# Tuning a minibinder against an Enterococcus esterase

The target is an SGNH hydrolase-type esterase domain-containing protein from Enterococcus, possibly represented here by just one domain. The binding site lies mainly on helices, one near the N-terminus and another farther along the chain, with some help from loops.

Target sequence: MDPTTILRYQKENQQKERAQIVFTGSSLMEQFPVEDWTNGTVLNRGWSGATSDAFLSVIDTLIFDLMPKQIVLNIGSNDFNQADYQLDHLLANYQQILNQIKQKLPESQVTFLAFYPVCESKMHDLAQTQPWLTDIIPYRTNAKIAEANVAIKSLMKQYDYQTIDVNFLLSDEKGHLKREWTSDGIHLYEKAYRILWEELKKTFHP

Starting binder, 81 residues: MKKFEKDILKVASEALKELGVKVDLLKVVDEKDEKKVEKIAKVLSPKDLNIIKLFAEHYLKENGGKFDKKEFFKYLDEAFK

Backbone model:
Amino acid sequence: MDPTTILRYQKENQQKERAQIVFTGSSLMEQFPVEDWTNGTVLNRGWSGATSDAFLSVIDTLIFDLMPKQIVLNIGSNDFNQADYQLDHLLANYQQILNQIKQKLPESQVTFLAFYPVCESKMHDLAQTQPWLTDIIPYRTNAKIAEANVAIKSLMKQYDYQTIDVNFLLSDEKGHLKREWTSDGIHLYEKAYRILWEELKKTFHP
Amino acid sequence: MKKFEKDILKVASEALKELGVKVDLLKVVDEKDEKKVEKIAKVLSPKDLNIIKLFAEHYLKENGGKFDKKEFFKYLDEAFK
Repeated sequence: MDPTTILRYQKENQQKERAQIVFTGSSLMEQFPVEDWTNGTVLNRGWSGATSDAFLSVIDTLIFDLMPKQIVLNIGSNDFNQADYQLDHLLANYQQILNQIKQKLPESQVTFLAFYPVCESKMHDLAQTQPWLTDIIPYRTNAKIAEANVAIKSLMKQYDYQTIDVNFLLSDEKGHLKREWTSDGIHLYEKAYRILWEELKKTFHP
Repeated sequence: MKKFEKDILKVASEALKELGVKVDLLKVVDEKDEKKVEKIAKVLSPKDLNIIKLFAEHYLKENGGKFDKKEFFKYLDEAFK
């Protein structure tokens, strides 16, 4: 995770008015071209490589400096990659994120965007030429992702916050990410983001 | 505290020393020294201190836990331009 991204966001935040909608999380959010597609009405504060711990360390830069009315949250994909991953730790970090939002932005809407599945077969095919995939294949599984989605959806409901699950647009019949939507089994092509955006914009009315 | 976390604080302290702030962040954290925390806060905001720690962490991860002072400061100079 590159800290120059955070430095850039800090400079941009000093020059911007309040945001209406912020999309935030890790690389899957950072690569979502919402700023271009909304002429800046939706701001992107994704931080590639960030874990939920790292996200909390810079949460002011990613959320609170912008005082957004709506927050679309998808953080934890990199937590799955860790050999010492524990769902309870991820949930504790989500509770901390949501508690801070309730305290600092009590009128803001929060939506958890469900984690996308992965294309395990494409990850395996590309691991021969991309060693970083070899390091994460044992840990980043569709079973962990599904378990975390269920748990975080339940947590969002307890906070009277929302969830959106768009995975039906990307998944095959086994619930895996289709190969045609992904470059490496994890990250999405722009064409996949366009399909997701057409569905998501029905909720956010940018 | 894990060794890697101690190393982050040591590298961040070198960055602070170059900025004219002579402080041992590892001792400040271990001892919960409020006087030292106030001294740092007069020179750097919490956000600025945190960003320095993030650069120290990233540099150590990219270099296998090894620290080269000249290379690190070259990295910081490029990042803050």

Each round edits the working design, the best binder so far, and is judged against it. All structures and changes in binding come from computation rather than measurement.

## Round 1: V28T+I52M

Neither the binder's Val28, in a loop, nor its Ile52, in helix 3, steadily touches the target. The pair is computed to be favorable and enters the working design.

The new residues make no steady contact either. Elsewhere, binder Asp48 settles against target Gln10, near the like-charged Asp65, while binder Asn50 loses its hydrogen bond to the target's Ser57 backbone. The benefit seems indirect.

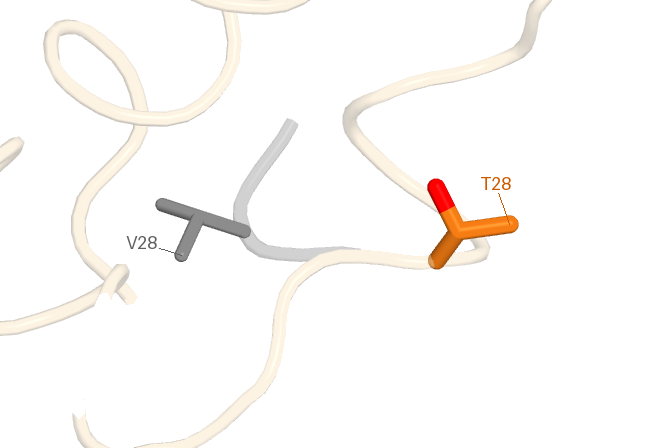
V28T, with no target residue near enough to draw; close-ups show old side chains gray, new ones orange and target residues blue. Each close-up shows one of several predicted models, with close polar atoms joined by dashes; only those that persist from model to model count as bonds in the text.

## Round 2: L54V

Leu54, in binder helix 3, rests against target Trp47. Shortening it to valine is computed to be strongly unfavorable.

Val54 still reaches Trp47 and adds target Pro3, while binder Phe55 trades target Thr4 for Leu7. Valine may fill the space less well, and its branching near the backbone suits helices poorly.

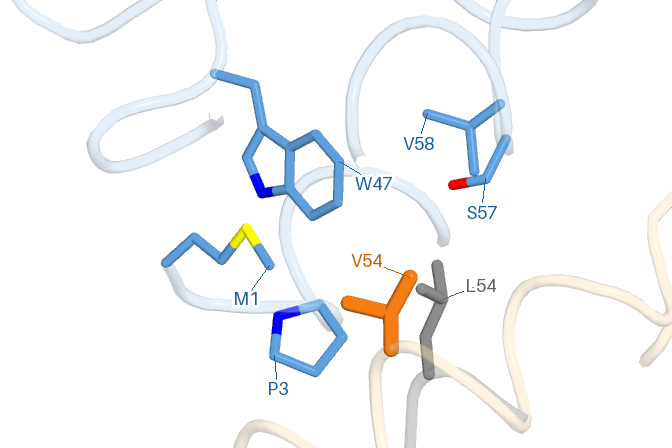
L54V beside target Pro3, Trp47, Ser57 and Val58.

## Round 3: K47F

The binder's loop residue Lys47 forms a salt bridge with target Asp65. Phenylalanine here is computed to be highly unfavorable.

The ring finds no steady partner. An uncharged group cannot replace lysine's attraction to a carboxylate, which likely explains the loss.

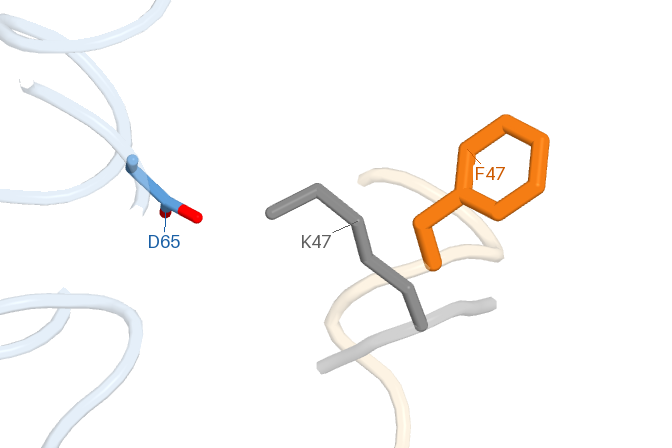
K47F with target Asp65.

## Round 4: E34Q

Glu34, in binder helix 2, has no lasting target contact. The edit is computed to be favorable, so the working design takes it.

Gln34 also stays off the interface, but binder Val43 now meets target Lys11, and Phe55 meets target Leu7. Removing a negative charge might suit this acidic target, though the contacts do not establish why it helps.

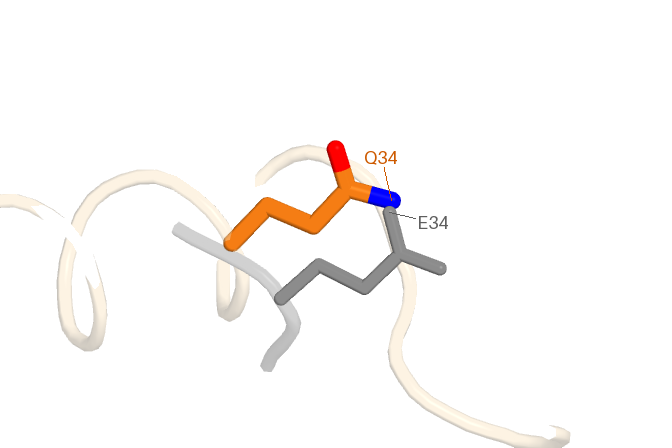
E34Q, with no target residue within drawing range.

## Round 5: F80E

Phe80, in binder helix 4, lies against target Leu7. Its replacement is computed to be unfavorable.

Glu80 only grazes target Leu7 and Lys11, and binder His58 loses its hydrogen bond to the target's Met1 backbone. A carboxylate is probably a poor cover for leucine's hydrocarbon surface.

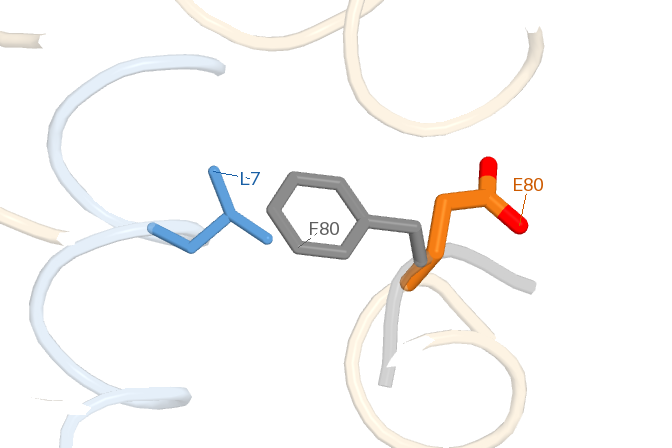
F80E with target Leu7.

## Round 6: K47G+D48M+I51F

The binder's Lys47 pairs with target Asp65, its loop neighbor Asp48 touches Gln10, and Ile51 in helix 3 contacts Ile6 and Leu7. Together the edits are computed to be very unfavorable.

Gly47 loses the salt bridge, while Met48 keeps Gln10. Phe51 gives up Leu7 and spreads across target Pro3, Ile6, Trp47 and Val58. The missing bridge is a plausible cause, but the edits cannot be separated.

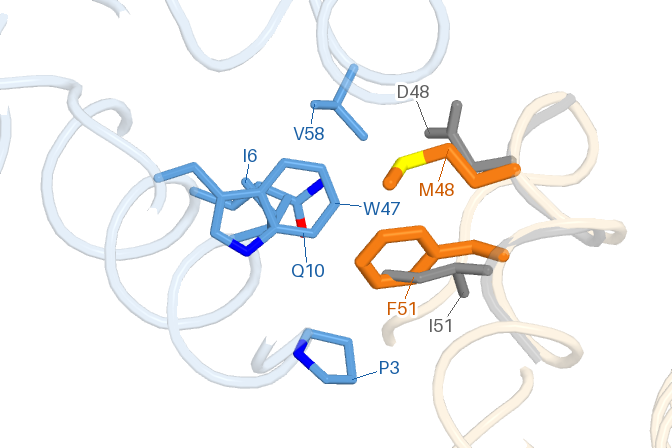
I51F and D48M among target Pro3, Ile6, Gln10, Trp47 and Val58.

## Round 7: F55M+F80H

Both binder rings contact target Leu7, and Phe55, in helix 3, also covers Pro3 and Thr4. The combination is computed to be sharply unfavorable.

Met55 loses Thr4, His80 merely brushes target Lys11, and binder Ile51 leaves Leu7. New hydrogen bonds from the binder's loop backbone to target Gln10 and Gln14 apparently cannot make up for the thinner hydrophobic cover.

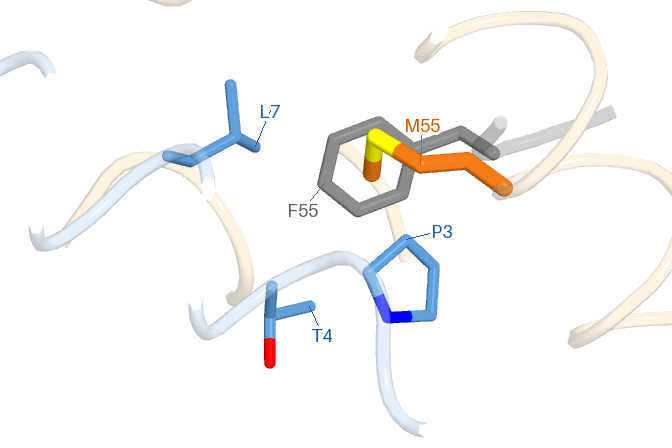
F55M against target Pro3, Thr4 and Leu7.

## Round 8: K47E+D48A

These edits replace the binder's Lys47, partner of target Asp65, and Asp48, which leans on Gln10. The result is computed to be strongly unfavorable.

Ala48 has no steady contact. Glu47 hydrogen-bonds to target Thr61 and the backbone from Ile59 to Thr61, but sits near the like-charged Asp60. Trading attraction for repulsion may outweigh those new bonds.

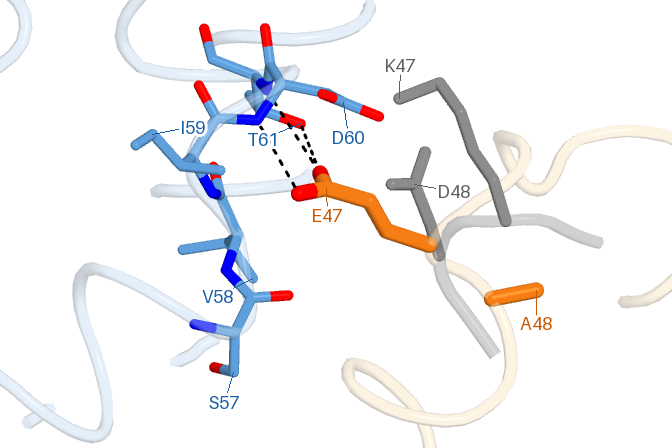
K47E and D48A near target residues Ser57 through Thr61.

## Round 9: D7E+D48E+L49K

Of the binder's Asp7 in helix 1, Asp48 in the loop and Leu49 in helix 3, only Asp48 steadily touches the target, at Gln10. This set is computed to be highly unfavorable.

None of the replacements holds a contact, and binder Val43 leaves target Lys11. The loop may be displaced, or Lys49 may disturb the binder's own packing.

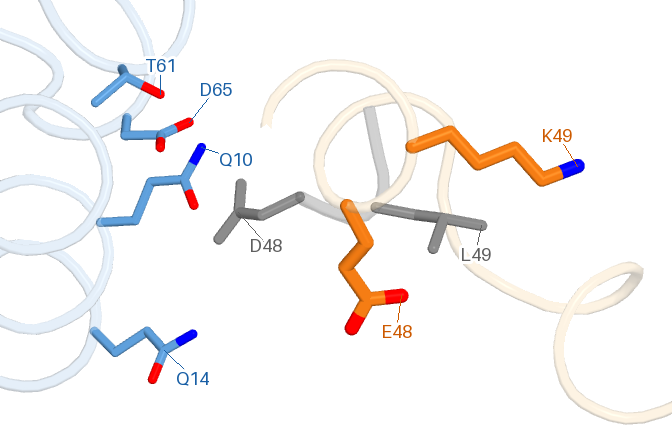
D48E and L49K with target Gln10, Gln14, Thr61 and Asp65.

## Round 10: S45T+D48G

In the binder loop, Ser45 skims target Gln14 and Asp48 meets Gln10. Changing both is computed to be unfavorable.

Thr45 still skims Gln14, Gly48 hardly reaches Gln10, and binder Phe55 loses target Leu7. Glycine removes a side chain and may loosen the loop, although threonine could share the blame.

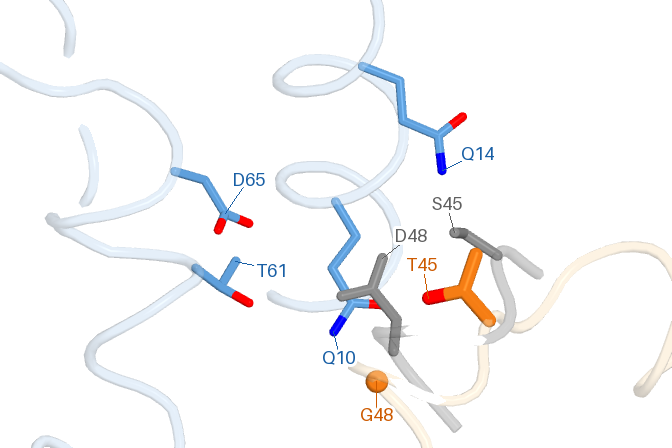
D48G and S45T near target Gln10, Gln14, Thr61 and Asp65.

## Round 11: D48P+I51N+K81A

Binder Asp48 contacts target Gln10, Ile51 sits against Ile6 and Leu7, and the terminal Lys81 grazes Lys11. The trio is computed to be severely unfavorable.

No reliable bound arrangement emerges, so new contacts cannot be read. Proline could distort the loop, and asparagine would put a polar group against a greasy patch.

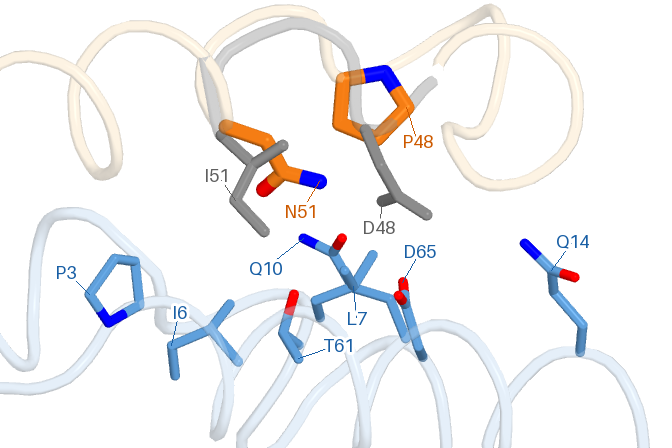
I51N and D48P overlaid on the earlier pose, near target Ile6, Leu7 and Gln10.

## Round 12: K47M+F80Y

Binder Lys47 supplies the bridge to target Asp65, and Phe80 covers Leu7. Their joint replacement is computed to be very unfavorable.

The variant cannot be placed on the target with confidence. Methionine has roughly lysine's shape without its charge, consistent with that charge mattering, but tyrosine's added hydroxyl is not tested alone.

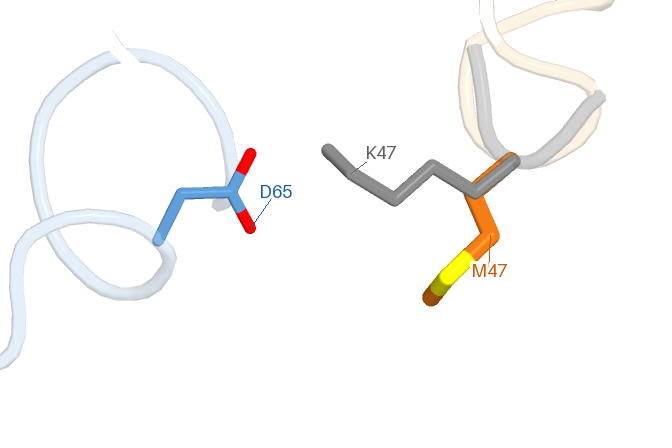
K47M overlaid on the earlier pose, with target Asp65.

## Round 13: S45Y+D48F

Binder Ser45 lightly touches target Gln14, and Asp48 rests against Gln10. Aromatic rings at both positions are computed to be strongly unfavorable.

Again the binder's placement is uncertain. The rings may crowd this polar edge of the site, but no dependable contacts support that guess.

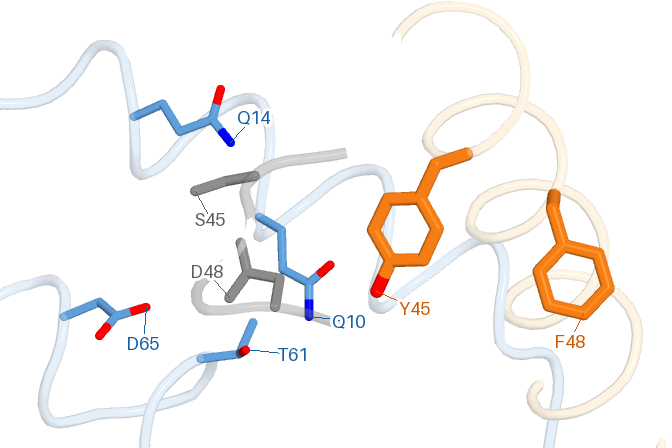
D48F and S45Y overlaid on the earlier pose, near target Gln10, Gln14, Thr61 and Asp65.

## Round 14: S45A

This edit removes the hydroxyl from binder Ser45, which just reaches target Gln14. It is computed to be about neutral, and the working design keeps serine.

Ala45 makes the same glancing contact, suggesting that the hydroxyl contributes little.

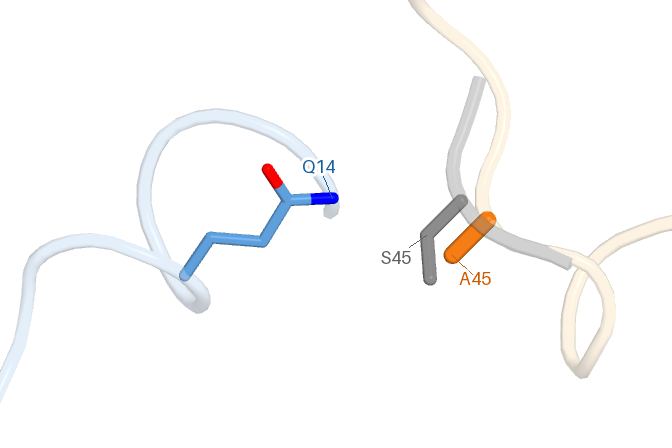
S45A beside target Gln14.

## Round 15: L26G+L44I+S45A

Among these binder loop residues, Leu26 has no steady target contact, Leu44 brushes Gln10 and Ser45 brushes Gln14. The set is computed to be favorable, and all three edits join the working design.

Gly26 and Ile44 hold no steady contact, while Ala45 still grazes Gln14. Since S45A alone is neutral, the gain probably involves one or both of the others, perhaps through loop shape. The contacts do not explain it.

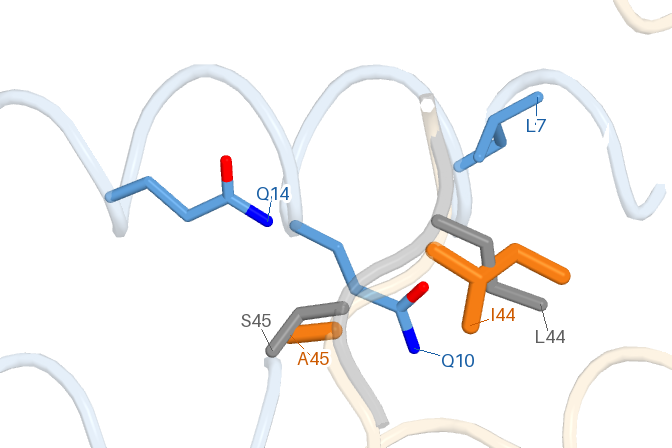
S45A and L44I near target Leu7, Gln10 and Gln14.

## Round 16: Q34L+A45D+D48E

Binder Gln34 is off the interface, Ala45 skims target Gln14, and Asp48 touches Gln10 near Asp65. These edits are computed to be highly unfavorable.

Leu34 makes no steady contact, Asp45 still skims Gln14, and Glu48 adds a hydrogen bond to Gln10 while staying near Asp65. Extra negative charge in the loop may hurt, but the contacts leave the cause unclear.

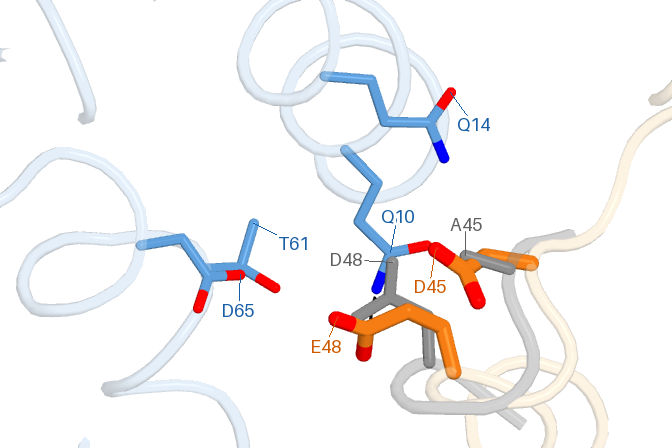
D48E and A45D with target Gln10, Gln14, Thr61 and Asp65.

## What this target wants from a binder

The best design comes from round 15 and carries L26G+V28T+E34Q+L44I+S45A+I52M. It is predicted to bind far better than the start, with a confidently modelled interface.

Final sequence: MKKFEKDILKVASEALKELGVKVDLGKTVDEKDQKKVEKIAKVIAPKDLNIMKLFAEHYLKENGGKFDKKEFFKYLDEAFK

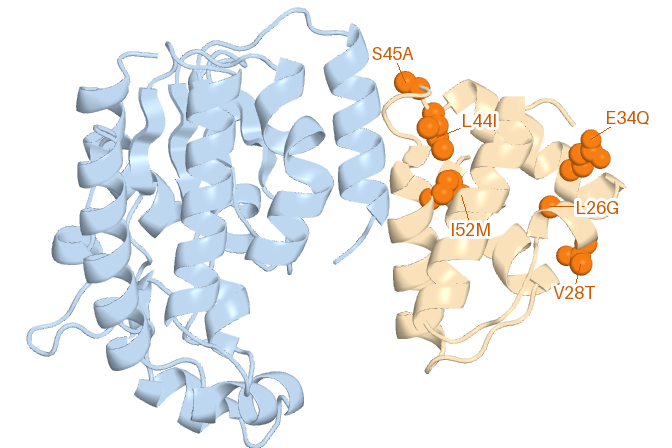
The final complex, with the target pale blue, the binder pale orange and side chains that differ from the start as orange spheres.

The predictions favor a hydrophobic face with a positive charge beside it. The binder's Ile51, Leu54, Phe55 and Phe80 cover the target's Pro3, Thr4, Ile6, Leu7 and Trp47, apparently calling for full-sized aliphatic side chains at 51 and 54 and nonpolar rings at 55 and 80. Binder Lys47 pairs with target Asp65, and His58, never edited, touches target Pro3 and hydrogen-bonds to the Met1 backbone.

The predictions also favor keeping binder Asp48 against target Gln10, despite nearby Asp65. Every variant replacing it fares worse, though always with other edits. Binder position 45 accepts a small serine or alanine.

Avoid losing the positive charge at binder position 47, shortening Leu54 or putting an acid at 80. New contacts alone promise little: the computed gains here all come from edits at positions with little or no direct target contact, made while the main interface residues stay in place.